# Design review of a minibinder against a gp53-like domain

The target was a gp53-like domain-containing protein from Enterobacteriaceae.

Target sequence: MSAFASGSGYQKLPGGYILQWGSANAGNSASTGISNTFPIPFPSGIIIITTGQIDPSYTSAQQPAAVGISSPTLTGFIAKSAAANTDAFNYLAIGY

Starting binder sequence: DEEEADEEELEEEANRIVEQLIEVLKGMGRSQLKQAKKALKRLLEGLEASIKDAKTVKELQYYRYFYEVLRKIARYINRVLSDDDDDEDDFDWD

The predicted pose of the binder on its target:
């Protein structure tokens, strides 16, 4: 079973594994972070959450700030950027 | 006739999933891509086992579509990692 929404989605796999992906928001460097929610809750556990930058306001000469993930739960995670402003980013989460 | 339409719909859905996942991966750095590849390898190994244990033709087809999705994503990651600025022709460091 799968579902798609505006660049976010999930795909249930045989064996109970789930892929989830989408865009998320990272709090600025002075904050405690922004809470983000997976399209669906993972039933049992998370193998990995990995992130990618999609900030088109940065130039090729200027690297986007790093994004850190904390407090992962079955429903989501907290994300924080090293930048002075909030950042949007993409993630891939794999779990079960 | 409906069986063939179902397969075509599954292929189209798989292609959309691959496209969305590749868009997510495009912004990832080398370390993130290596982590994703490692997790995908675990999923591919699980699907290989499921294919061996498949009980019906429909179940086998279902597993094969997801196997192809994961394989295409893994191939994309391998292409990006081999095209990285760490190309041996351009760099002489350890």

All structures and effects on binding described here were computed, not measured.

## Helix 2 contacts

The first mutant changed binder Gln32 to Asn and was predicted to be neutral. Glutamine had rested against target Thr50, whereas the shorter amide hydrogen-bonded to it and to the backbone of target Thr51. Binder Leu43 meanwhile lost contact with target Leu13 and Leu19, possibly offsetting that gain. The change was not kept.

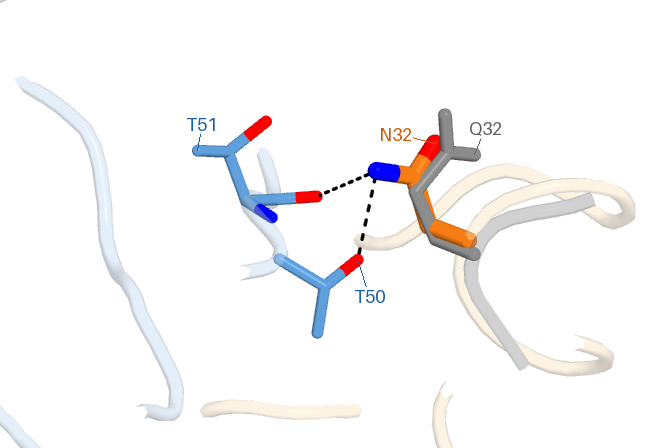
Binder Gln32 to Asn beside target Thr50 and Thr51, with the old side chain gray, the new one orange and target residues blue. These views use one predicted model apiece and draw its polar contacts as dashes; some don't hold up in repeat predictions, and the text doesn't count them.

Changing Ser50 to Glu, farther along helix 2, left predicted affinity about the same. Serine had grazed target Pro14, and glutamate reached both Pro14 and Gly15, apparently to little effect. The starting design remained the best so far.

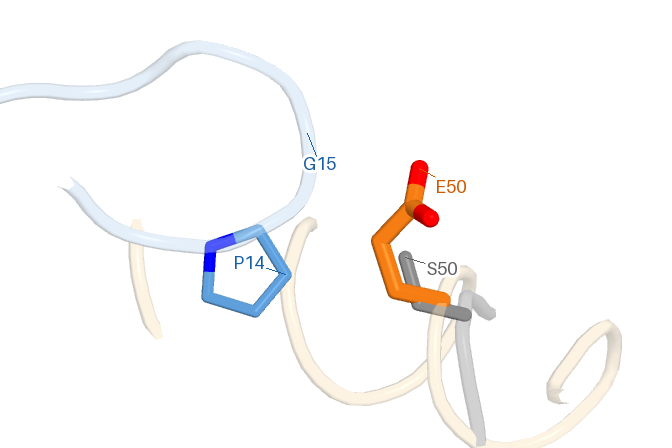
Binder Ser50 to Glu near target Pro14 and Gly15.

## The three helices against target Trp21, Ile94 and Pro14

Together, Gln20 to Met, Leu43 to Ile and Phe66 to Tyr were predicted to be beneficial. On helix 1, Met20 gave up a hydrogen bond to target Trp21 but still lay against it, and also reached target Ser6 and Gly7. On helix 2, Ile43 retained target Leu13 and Tyr17 while losing Leu19 and Ile94. On helix 3, Tyr66 preserved the ring's packing and added a hydrogen bond to target Gln11. No single change could be credited, and all three entered the best design so far.

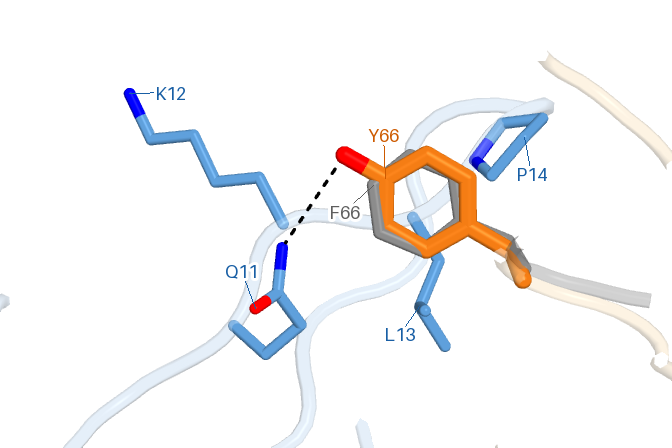
Binder Phe66 to Tyr beside target Gln11, Leu13 and Pro14.

Predicted affinity was far lower with Leu25 to Met, Tyr63 to Trp and Tyr66 to Lys, which were discarded. Leu25 on helix 1 had skimmed target Leu92, and both tyrosines had met target Pro14. The mutant could not be placed reliably, but replacing a packed ring with a charged chain was a plausible cause.

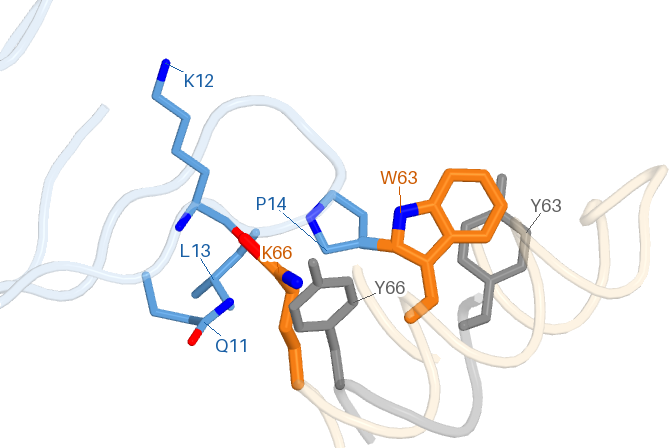
Binder Tyr66 to Lys and Tyr63 to Trp near target Gln11 through Pro14.

A mutant combining Glu23 to Met, Leu40 to Met and Tyr63 to His was predicted to be strongly deleterious and was dropped. Position 23 lost a faint contact with target Asn90, while His63 still met target Pro14. Leu40 on helix 2 had sat against target Ile94, which methionine only brushed, and binder Gln32 left target Thr50. Looser helix 2 packing may have contributed.

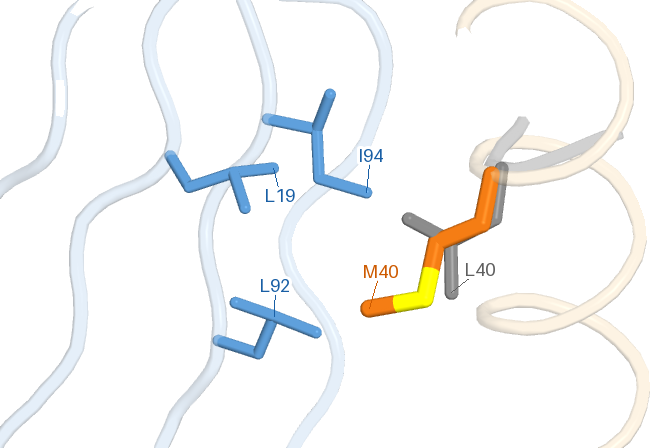
Binder Leu40 to Met near target Leu19, Leu92 and Ile94.

On its own, Tyr66 to Trp lowered predicted affinity, so tyrosine stayed. The larger ring still covered target Gln11, Leu13 and Pro14, but without the hydrogen bond. Binder Val24 and Leu40 also lost their respective contacts with target Tyr91 and Ile94, suggesting that the extra bulk shifted the binder.

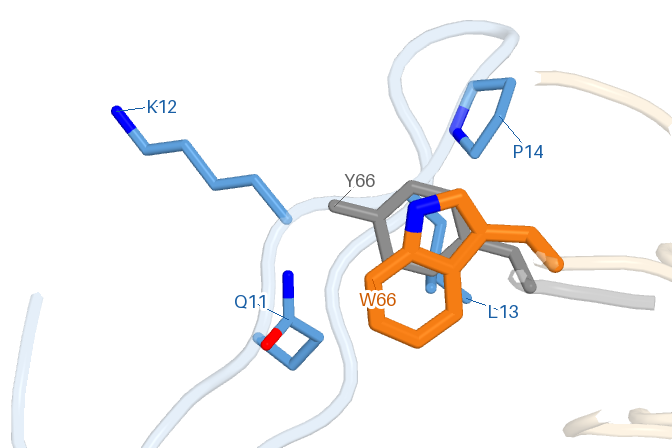
Binder Tyr66 to Trp beside target Gln11, Leu13 and Pro14.

Combining Ile17 to Gln, Leu40 to Phe, Ile43 to Met and Tyr62 to Phe gave much lower predicted affinity, and none was retained. Previously, Ile17 had grazed target Gln11 and Trp21, Tyr62 had met target Pro14, and the helix 2 pair had covered target Ile94, Leu13 and Tyr17. No dependable complex emerged, so a poor fit of the reshaped side chains remained conjecture.

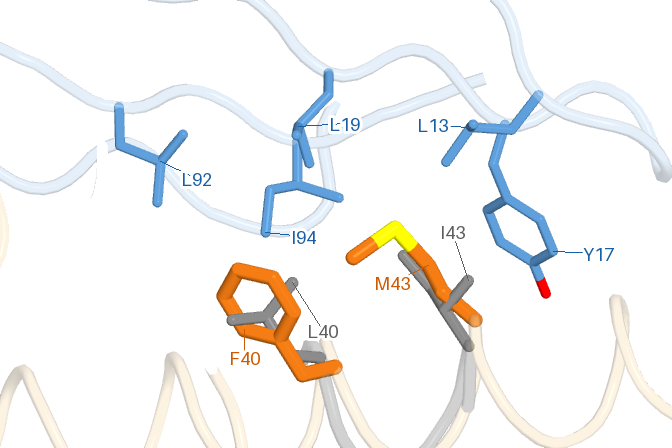
Binder Ile43 to Met and Leu40 to Phe near target Leu13, Tyr17 and Ile94.

## The region around the binder loop and target Thr50 to Gln53

Gly27 to Glu, Gln32 to Ser and Leu40 to Ile were jointly predicted to be highly deleterious and were set aside. Gly27, at the end of helix 1, had made a main-chain hydrogen bond with target Gln53, whereas glutamate lay against target Phe4. Ser32 traded packing with target Thr50 for a hydrogen bond to the Thr51 backbone, and Ile40 scarcely reached target Ile94. Glycine, having no side chain, may have permitted a close approach that glutamate prevented.

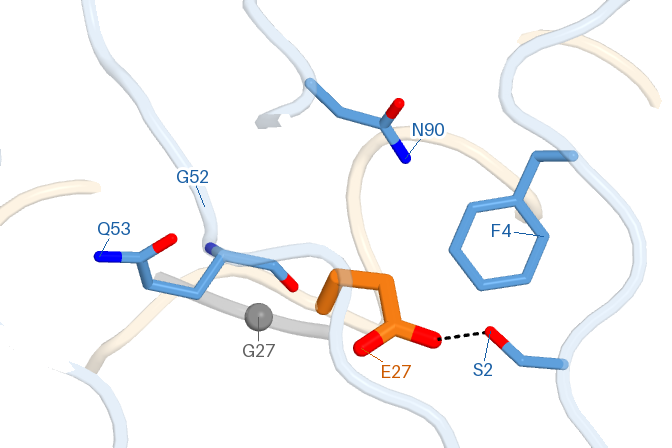
Binder Gly27 to Glu with target Phe4, Gly52 and Gln53.

The single change Met28 to Arg sharply lowered predicted affinity and was rejected. This loop methionine had lain across target Thr50 and Thr51. The mutant had no trustworthy bound arrangement, perhaps because the site could not accommodate a bulky, charged group.

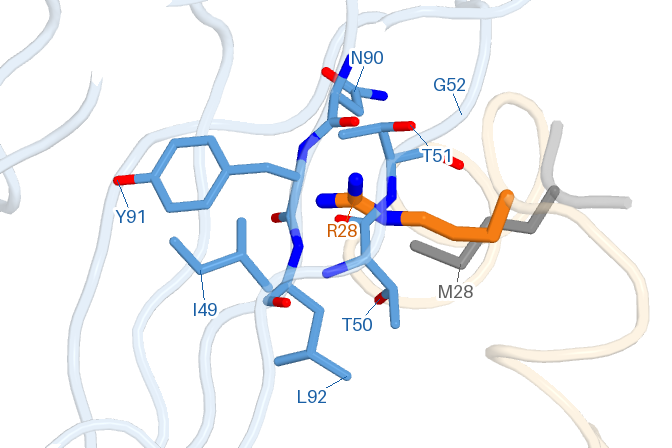
Binder Met28 to Arg, overlaid on the earlier design's pose, near target Thr50, Thr51 and Leu92.

Predicted affinity was also far lower for Ile17 to Thr, Gln32 to His and Ala36 to Tyr, leaving the best design so far unchanged. Ile17 had made only light contacts, Gln32 had leaned on target Thr50, and Ala36 on helix 2 had just reached target Thr50 and Ile94. Tyrosine may have overfilled that space, although the mutant's placement was too uncertain to tell.

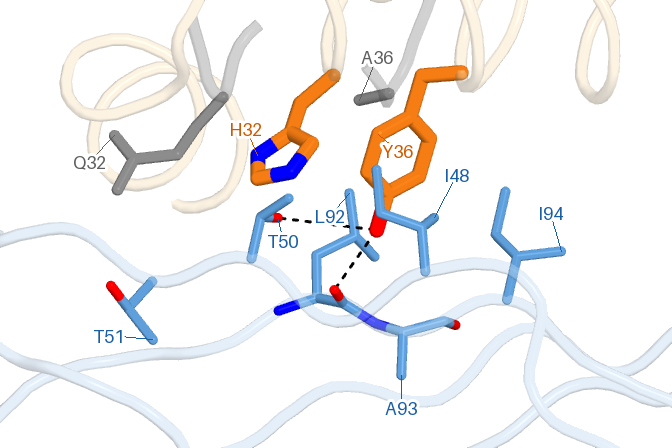
Binder Ala36 to Tyr and Gln32 to His near target Ile48, Thr50 and Ile94.

## The surface around target Trp21 and Tyr17

The mutant carrying Glu2 to Gln, Leu21 to Val, Gly46 to His and Arg64 to Lys had higher predicted affinity and became the best design so far. On helix 1, Val21 kept leucine's contact with target Trp21 and added Leu92. On helix 2, His46 packed against and hydrogen-bonded to target Tyr17, where glycine had made no lasting contact. Binder Ile17, Met20 and Leu70 gained packing with target Gln11, Phe4 and Leu19, respectively. Positions 2 and 64 made no stable target contact before or after, so 21 and 46 were the likelier contributors, though neither was tested alone.

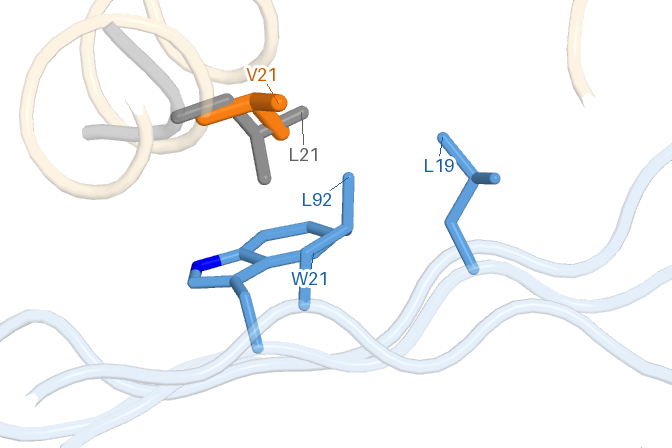
Binder Leu21 to Val beside target Leu19, Trp21 and Leu92.

On helix 1, Glu13 to Gln, Ile17 to Val and Val24 to Tyr were together predicted to be deleterious and were not kept. Position 13 lost its hydrogen bond to target Ser2, and position 17 lost target Trp21. Tyr24 bonded to the backbone of target Gly7 and exchanged contact with target Tyr91 for Gly22, which apparently did not compensate.

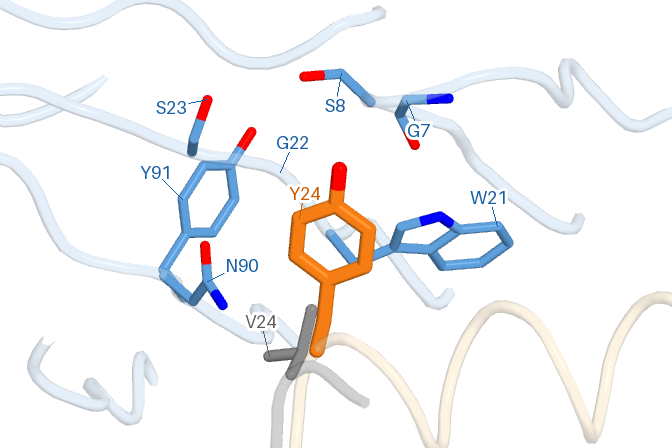
Binder Val24 to Tyr near target Gly7, Trp21, Asn90 and Tyr91.

## Helices 2 and 3 against target Leu13, Pro14 and Thr50

With Ile17 to Glu, Leu40 to Asn and Tyr66 to Ile, predicted affinity was much lower, and the mutant was discarded. No reliable complex was obtained. Polar groups probably suited target Trp21 and Ile94 poorly, and isoleucine may not have replaced the ring's coverage of target Gln11, Leu13 and Pro14.

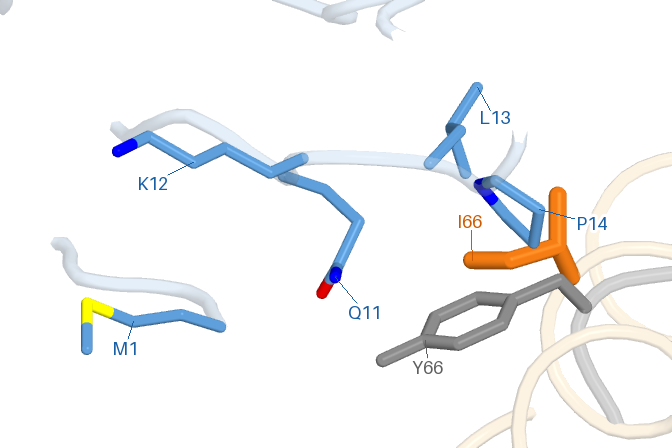
Binder Tyr66 to Ile, overlaid on the earlier design's pose, near target Gln11 through Pro14.

Ile43 to Thr alone was predicted to be severely deleterious, so isoleucine stayed. It had nestled against target Leu13 and Tyr17, whereas the mutant could not be positioned with confidence. Both side chains are beta-branched, which pointed to threonine's smaller size and polar hydroxyl as the problem.

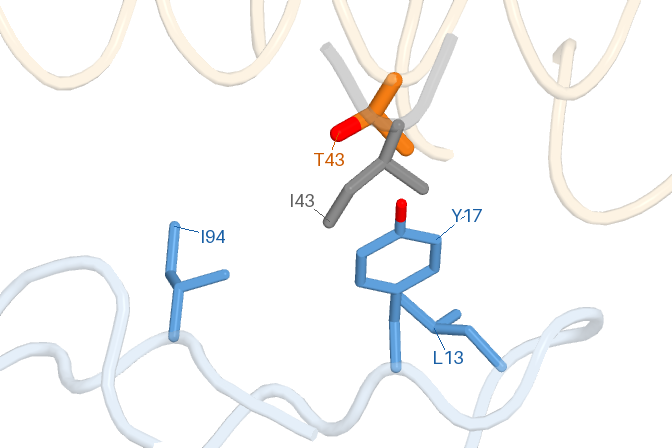
Binder Ile43 to Thr, overlaid on the earlier design's pose, near target Leu13, Tyr17 and Ile94.

Far lower predicted affinity followed Ile17 to Leu, Leu47 to Lys and Tyr66 to Phe, and none was carried forward. Leu17 kept the same partners, but Lys47 lost target Pro14 and Phe66 retained only packing with target Gln11. Binder Leu40, Ile43 and Leu70 also shed contacts. Since phenylalanine had packed more fully in the starting design, the charge at 47 was the stronger suspect.

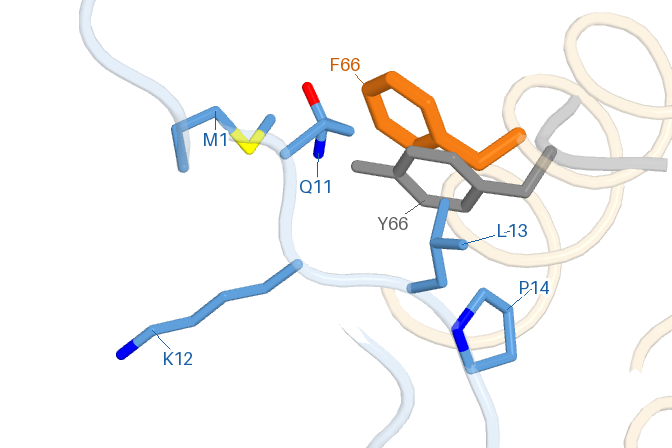
Binder Tyr66 to Phe beside target Gln11, Leu13 and Pro14.

Ala36 to Ser was predicted to be beneficial and was kept. Where alanine had hardly touched the target, the small hydroxyl hydrogen-bonded to target Thr50, and binder Gln32 gained hydrogen bonds to target Thr51. This polar pairing plausibly explained the improvement, which came even though binder Tyr66 lost its hydrogen bond to target Gln11.

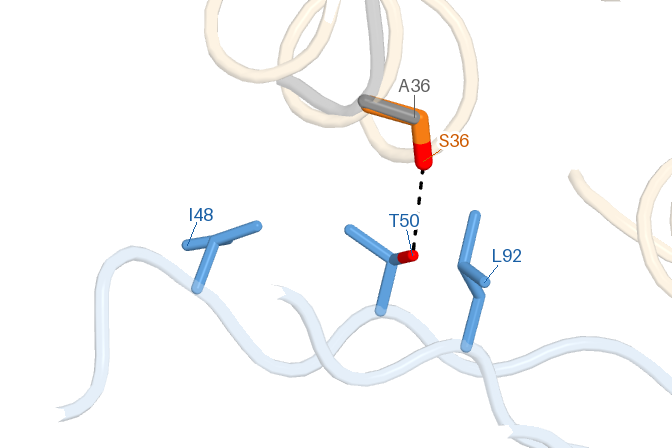
Binder Ala36 to Ser near target Ile48, Thr50 and Leu92.

## The whole interface

The Ser36 mutant was the best design overall, with far higher predicted affinity than the start. It also carried Gln2, Met20, Val21, Ile43, His46, Lys64 and Tyr66.

Final binder sequence: DQEEADEEELEEEANRIVEMVIEVLKGMGRSQLKQSKKALKRILEHLEASIKDAKTVKELQYYKYYYEVLRKIARYINRVLSDDDDDEDDFDWD

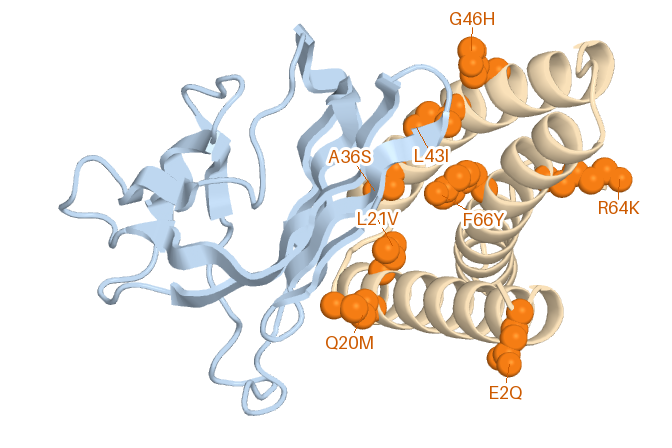
The final complex, with the target pale blue, the binder pale orange and side chains that differ from the start as orange spheres.

The predictions favored a closely fitted hydrophobic face with small polar partners for the target's threonines. Single changes gave the clearest support to binder Met28 along target Thr50 and Thr51, Ser36 bonded to target Thr50, and Ile43 against target Leu13 and Tyr17. They also favored tyrosine over tryptophan at binder position 66, although its hydrogen bond appeared dispensable.

Combined changes suggested keeping nonpolar binder residues at 17, 20, 21 and 24 around target Trp21, Leu40 against target Ile94, and Leu47 against target Pro14. They gave similarly tentative support to binder Glu13, Gly27 and His46. The predictions argued against arginine at 28 and threonine at 43 and, less directly, against polar residues at 17, 40 and 47, large rings at 24, 36 and 40, and loss of the ring at 66.